Engineer: The target is the MmcQ-like protein.

Target sequence: MNLETYYEYCLSKKGASEHFPFDEDTLVFKVGGKMFALSSLLQWEKNEPSVNLKCDPERAQELRAEYDDIKPGFHMSKVHWNTIALNGSLSNTLIKELIDHSYELVFKSLTKKIQNEIIELEN

Starting binder: LKGLEEKLKEMEELASQAEKNPAAVERLKKVIREFVALLEEHDDDEDEEKYAYYGYRFQKLYPRFERVLGKKDTKALFPGQ

A model of the two together, with the target as the first chain:
Amino acid sequence: MNLETYYEYCLSKKGASEHFPFDEDTLVFKVGGKMFALSSLLQWEKNEPSVNLKCDPERAQELRAEYDDIKPGFHMSKVHWNTIALNGSLSNTLIKELIDHSYELVFKSLTKKIQNEIIELEN
Amino acid sequence: LKGLEEKLKEMEELASQAEKNPAAVERLKKVIREFVALLEEHDDDEDEEKYAYYGYRFQKLYPRFERVLGKKDTKALFPGQ
Repeated sequence: MNLETYYEYCLSKKGASEHFPFDEDTLVFKVGGKMFALSSLLQWEKNEPSVNLKCDPERAQELRAEYDDIKPGFHMSKVHWNTIALNGSLSNTLIKELIDHSYELVFKSLTKKIQNEIIELEN
Repeated sequence: LKGLEEKLKEMEELASQAEKNPAAVERLKKVIREFVALLEEHDDDEDEEKYAYYGYRFQKLYPRFERVLGKKDTKALFPGQ
């Protein structure tokens, strides 16, 4: 998956926005003020792209056992986050599914008020 | 949660001291181990962004740690080799 496809897909999620909360290198996508996707632009430039995505703990362990390109979260909770290599053998379809999964977990963690505000956004 | 900023500042200071005086090296290694343990033991359902911030700030110190500790010793202090 290339950076443009990753960027556009994350922004396509309803209520998603881009941020650089830590430095000018770390691209973070948020929904309702909470992070659902993090990656390093320097790693993209080095052709070693990876992304941190939130995942259900049981599913995260299953994915790590099945795919060499999926590792415990780096700089994030190893229980709740995976680090996913984007320059390996993982299909764009699987990567998009994992982005969706992260977005949904984060969205469901928001208050009902915030969830309703996001649902009511227009295209 | 508490003590992450204090330990990070201590690591920055000890790294600067170790550039001039090798006697600070063993204390730097100890504080690095303590900081990594705090990050890895975090349950992180609370303050995920704060813990991510400290993880990324710590990673930026990695070149300084390599200069004062050497690549081999620095790699040994970082999990996930």

Analyst: All structures and outcomes here are model predictions, so experiments might show something different.

Engineer: What does D43E do, in the binder's loop before helix 3?

Analyst: It ranks better and becomes the parent sequence. D43 has no consistent contact with the target. Glutamate, one methylene longer, rests against target S77 and hydrogen-bonds to the K78 backbone, while binder Y51 gains contact with target H75 and M76. Either change could contribute.

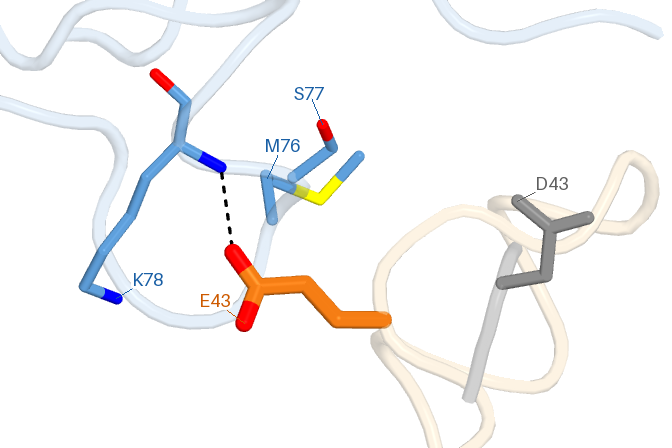
D43E near target M76, S77 and K78, with the old side chain gray, the new one orange and target residues blue. In every panel, a dashed line is a polar contact in that particular model; some don't hold up in repeat predictions, and the text doesn't count them.

Engineer: What about E43R+E49V, changing both the loop and helix 3?

Analyst: That ranks far worse, and the model cannot place the binder reliably. In the parent sequence, E49 forms a salt bridge with target K30 and lies against F22 and M35. Removing that charge is a plausible cause, though this variant cannot separate the mutations.

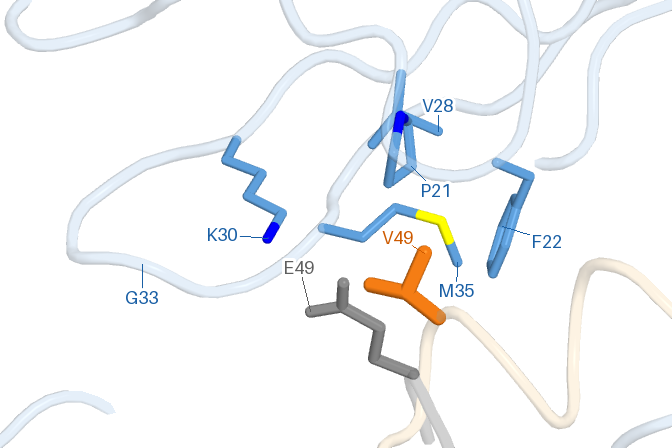
E49V near target F22, K30 and M35.

Engineer: And A52I, on helix 3?

Analyst: A weaker binder is expected. Alanine touches target F22, and isoleucine also reaches M35, M76 and W81. However, binder E43 and Q59 lose their hydrogen bonds, and Y51 leaves target H75. The bulk probably displaces neighboring contacts.

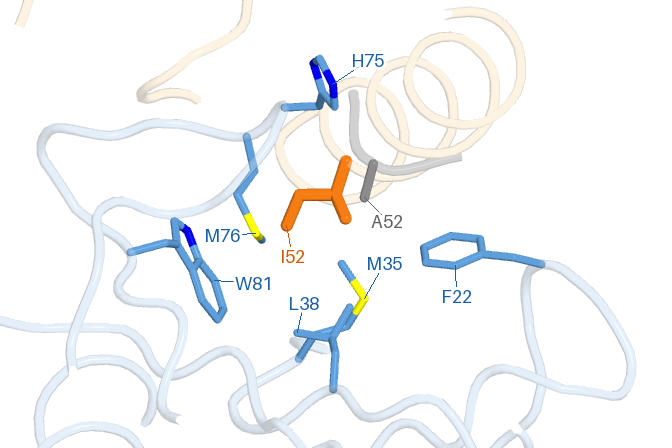
A52I among target F22, M35, M76 and W81.

Engineer: How does D44E fare in the loop?

Analyst: It ranks about the same, so D44 stays. Both acids hydrogen-bond to target S77. The longer glutamate also touches V79, without a clear benefit in this variant.

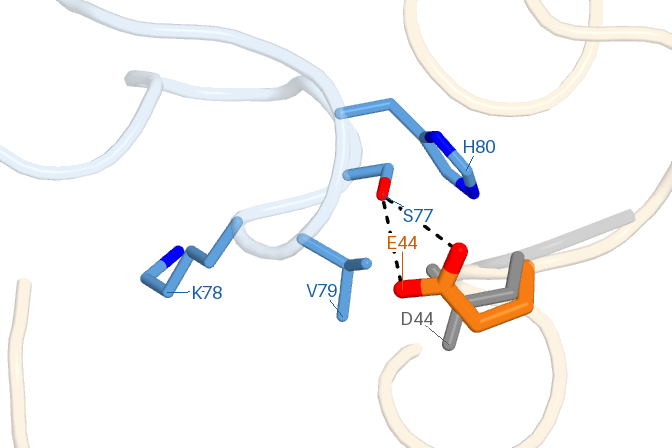
D44E beside target S77 and V79.

Engineer: What happens with Y51T+K60R on helix 3?

Analyst: The pair is less likely to bind, by the model. Threonine gives up most of the tyrosine's contact with target H75 and M76, while arginine keeps the lysine's salt bridge to target D23 and adds contact with D25. Losing the broad aromatic ring seems the likelier cost, but neither mutation is isolated.

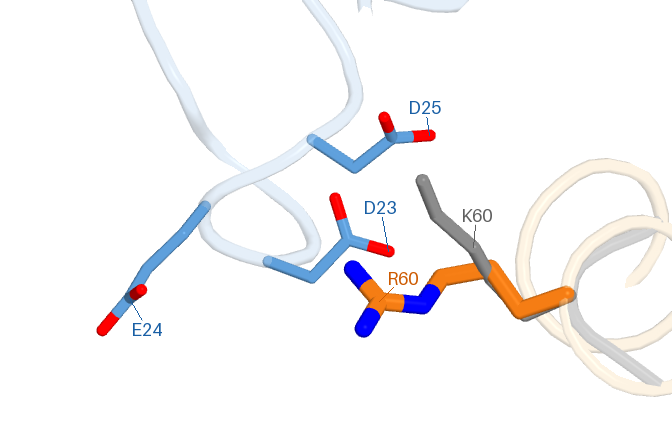
K60R beside target D23, E24 and D25.

Engineer: And Y51P by itself?

Analyst: It ranks worse. Proline only grazes target H75 and loses M76, and the hydrogen bonds from binder E43, D44 and G55 disappear. Besides removing the aromatic surface, proline may distort the helix, since it has no backbone NH to donate.

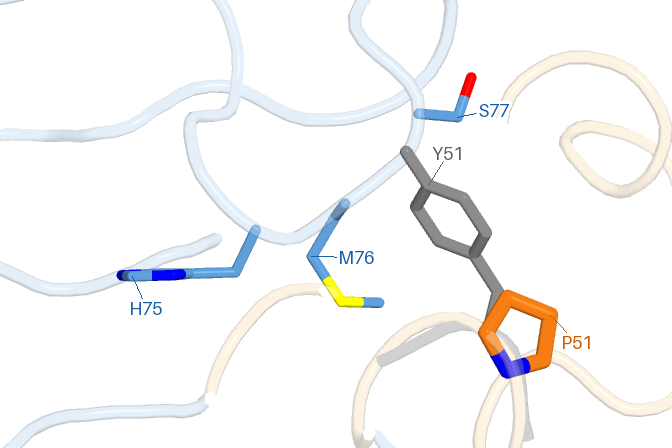
Y51P near target H75, M76 and S77.

Engineer: What does Y53R do, further along the helix?

Analyst: The ranking is essentially unchanged, and the parent sequence stays. Arginine lies against target F22 as tyrosine does, and adds a hydrogen bond to the P21 backbone. Its long hydrocarbon stem may stand in for the ring.

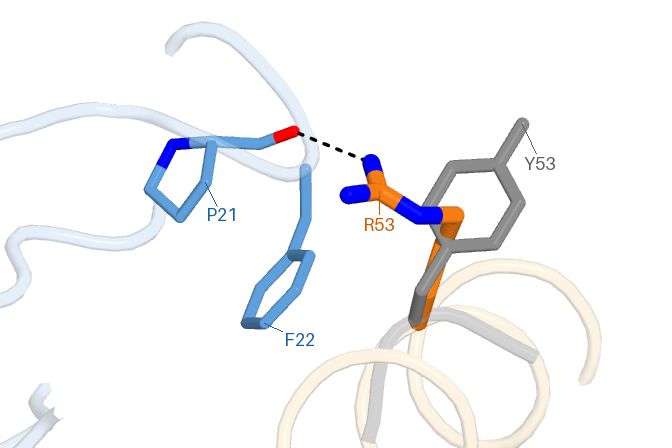
Y53R beside target P21 and F22.

Engineer: How about Y53W+R57Q, one helical turn apart?

Analyst: This is expected to be a stronger binder, and both mutations join the parent sequence. Tryptophan keeps the contact with target F22, and Q57 brushes that residue, whereas R57 has no stable partner. A larger ring may cover F22 better, but either mutation could be responsible.

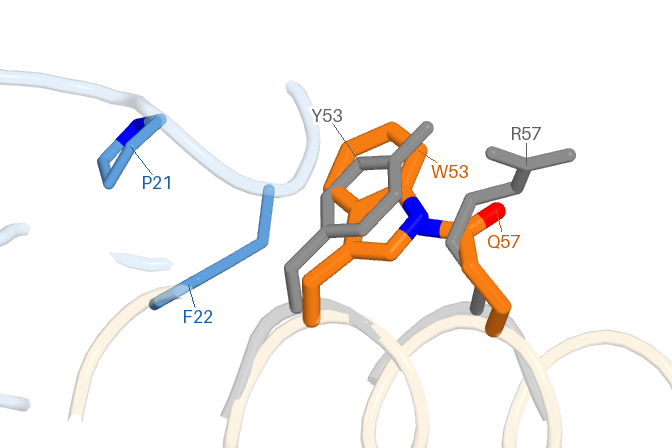
Y53W+R57Q beside target P21 and F22.

Engineer: What is the effect of A52K?

Analyst: Binding becomes far less likely, by the model, and no dependable bound arrangement emerges. The alanine sits against target F22 in largely nonpolar surroundings, which probably accommodate neither the length nor the charge of lysine.

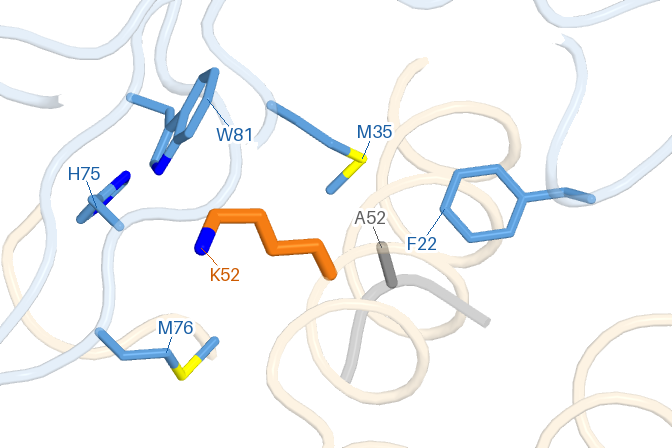
A52K among target F22, M35, M76 and W81.

Engineer: And Q59L, later in helix 3?

Analyst: That ranks worse. Glutamine touches target F74 and hydrogen-bonds to H75. Leucine rests on H75 but has no polar group to make that bond, and the backbone of binder G55 loses its own bond to H75. This histidine seems to favor polar partners here.

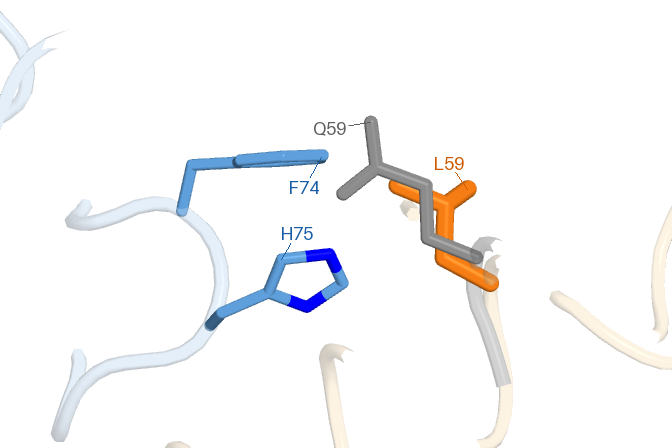
Q59L beside target F74 and H75.

Engineer: What does E49I do alone?

Analyst: It ranks far worse, leaving the binder's placement uncertain. Isoleucine is nonpolar enough for target F22 and M35, but cannot replace the salt bridge to K30. This suggests that losing E49 could also explain E43R+E49V.

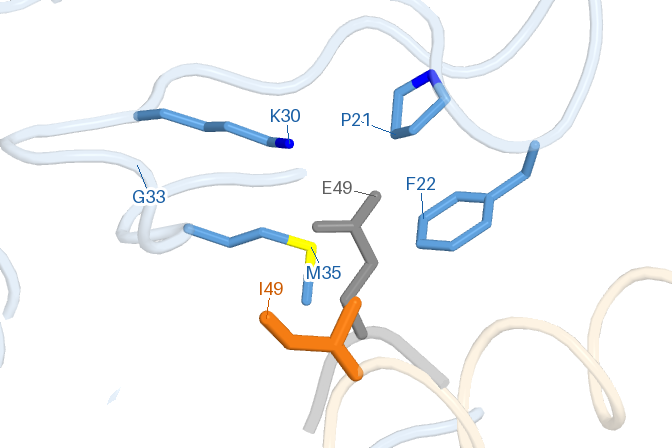
E49I overlaid on the parent sequence's pose, near target F22, K30 and M35.

Engineer: Next door, how does E48D compare?

Analyst: It is about equally likely to bind, by the model, so E48 remains. Aspartate preserves the salt bridge to target K54, along with the hydrogen bond and packing against W81. Either acid apparently reaches.

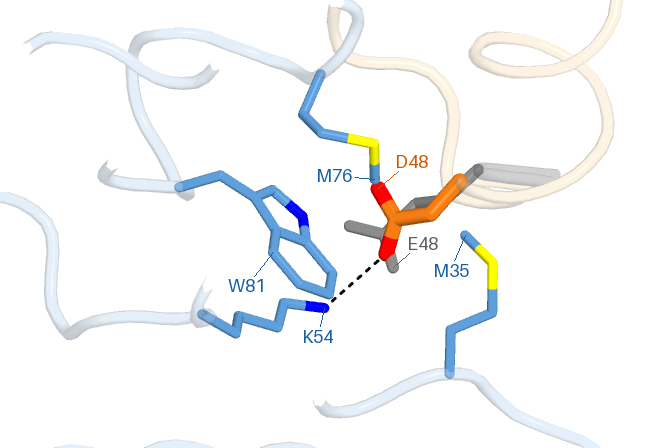
E48D beside target K54 and W81.

Engineer: Back in the loop, what about E43A?

Analyst: It ranks roughly level, and E43 is retained. Alanine hardly reaches target S77 and loses the bond to the K78 backbone. That bond therefore looks dispensable, and the D43E gain may owe something to removing aspartate. The contacts do not settle it.

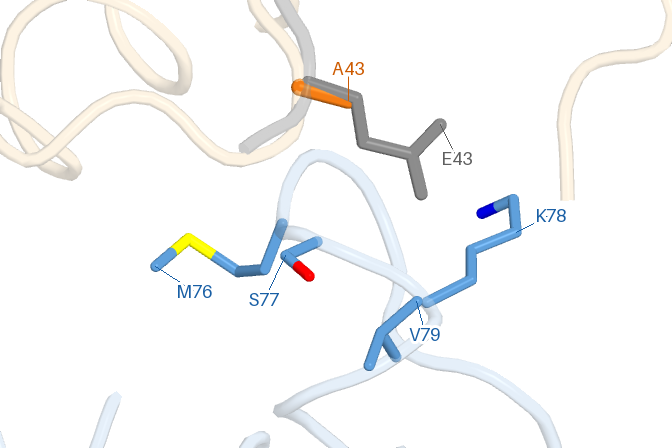
E43A near target S77 and K78.

Engineer: What comes of E49D+W53V?

Analyst: The expectation is a weaker binder. Aspartate loses the glutamate's contacts with target K30 and F22, instead touching K34 and M35 and bonding to the M35 backbone. Valine contacts target P21 and M35 as well as F22. The binder shifts, and its loop loses the hydrogen bonds to target S77 and K78. The shorter acid may not reach K30, although the smaller residue at 53 could share the blame.

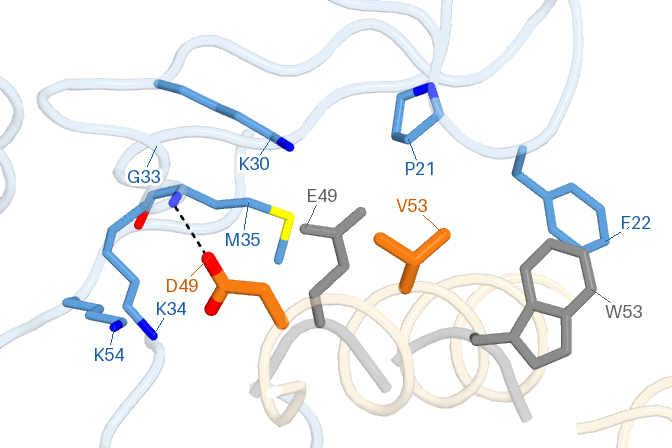
E49D+W53V near target F22, K30, K34 and M35.

Engineer: And A52V?

Analyst: It ranks far worse. Valine adds target M35 and M76 to alanine's F22 contact, but binder Y51, G55 and Y56 all lose interactions with target H75. A branched side chain may prop the helix away. Why valine costs more than isoleucine did is unclear, and their parent sequences differ.

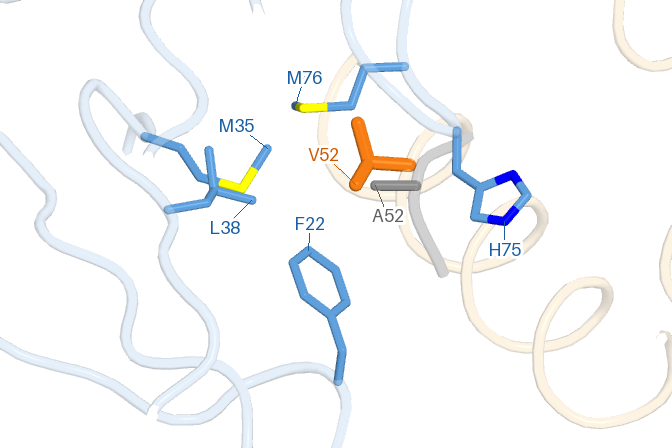
A52V among target F22, M35, H75 and M76.

Engineer: What does D44E do in the current parent sequence?

Analyst: Here it ranks better and is carried forward. As before, glutamate keeps the hydrogen bond to target S77 and adds contact with V79. The background now includes Y53W+R57Q, but the contacts do not explain the different outcome.

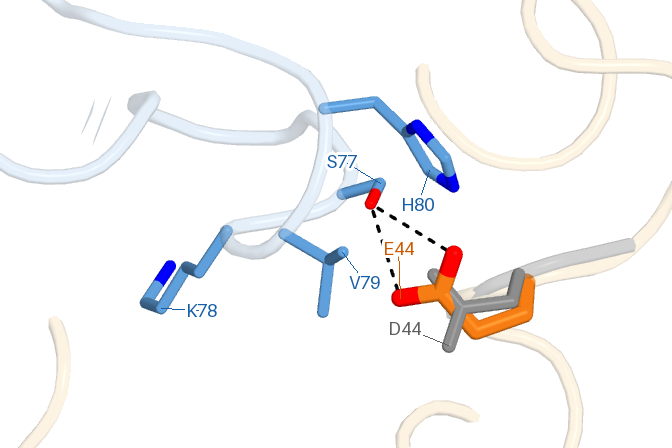
D44E near target S77, K78 and V79.

Engineer: How does G55R fare, within helix 3?

Analyst: Predicted binding is about the same, so glycine stays. Its backbone hydrogen-bonds to target H75, and arginine both bonds to and lies against that residue. Binder Q59 trades packing on target F74 for H75. There appears to be room for a side chain, with little to gain.

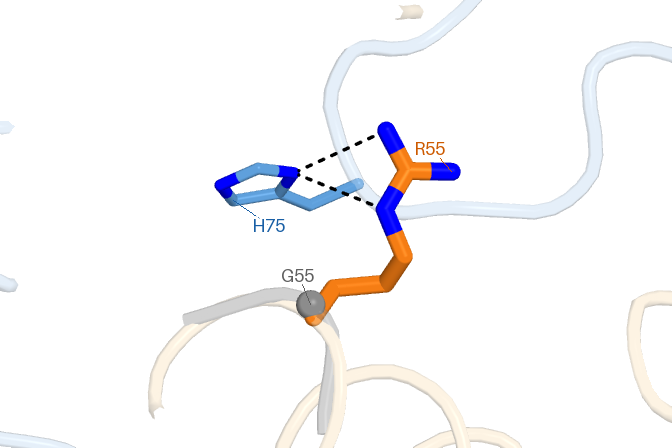
G55R beside target H75.

Engineer: And F58Q, a turn further on?

Analyst: This variant is more likely to bind, by the model, and is kept. Phenylalanine makes no lasting target contact, while glutamine lightly touches target H75 and binder Q59 gains packing there. The benefit may be indirect, through how its neighbor settles.

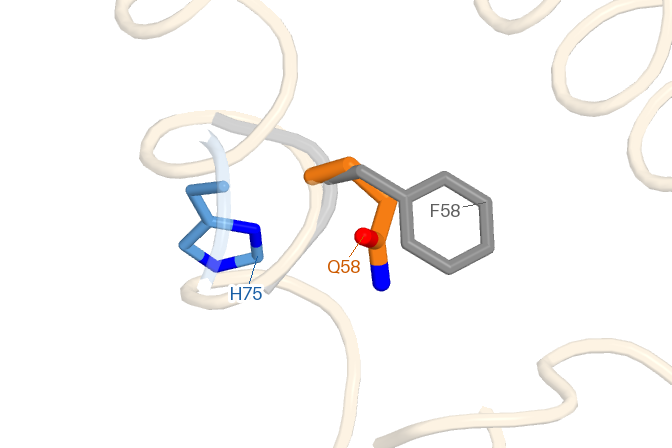
F58Q beside target H75.

Engineer: Which design ranks best overall?

Analyst: The one carrying D43E+D44E+Y53W+R57Q+F58Q. It ranks far better than the start, and its interface is predicted with confidence.

Its sequence: LKGLEEKLKEMEELASQAEKNPAAVERLKKVIREFVALLEEHEEDEDEEKYAWYGYQQQKLYPRFERVLGKKDTKALFPGQ

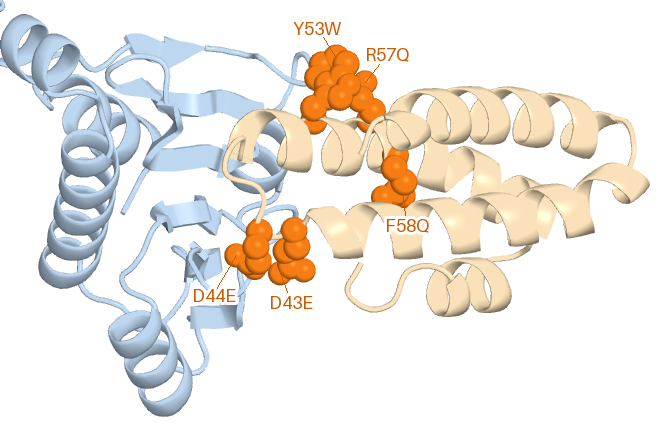
The final complex, with the target pale blue, the binder pale orange and side chains that differ from the start as orange spheres.

Engineer: What does this target want from a binder?

Analyst: The predictions favor a helix with acids facing the target's lysines and aromatic rings around a small central residue. Binder position 49 is best left as glutamate, paired with target K30, while 48 accepts either acid against target K54 and W81. Alanine suits position 52. Around it, binder Y51 covers target H75 and M76, binder W53 meets target F22, and binder Y56 spans target F22, T26 and H75. Position 53 also tolerates arginine.

Polar groups complete the modelled interface. Binder Q59 and the G55 backbone hydrogen-bond to target H75, with glutamine preferred over phenylalanine at nearby 58. Binder Q57 and K60 bond to the target's F22 backbone in the final design. The loop glutamates meet target S77, K78 and V79, though alanine serves about as well at 43.

The predictions argue against enlarging A52, removing the charge at 49, putting proline at 51 or replacing Q59 with leucine. Extra contact at one position tends not to pay when it disturbs the interactions around target H75.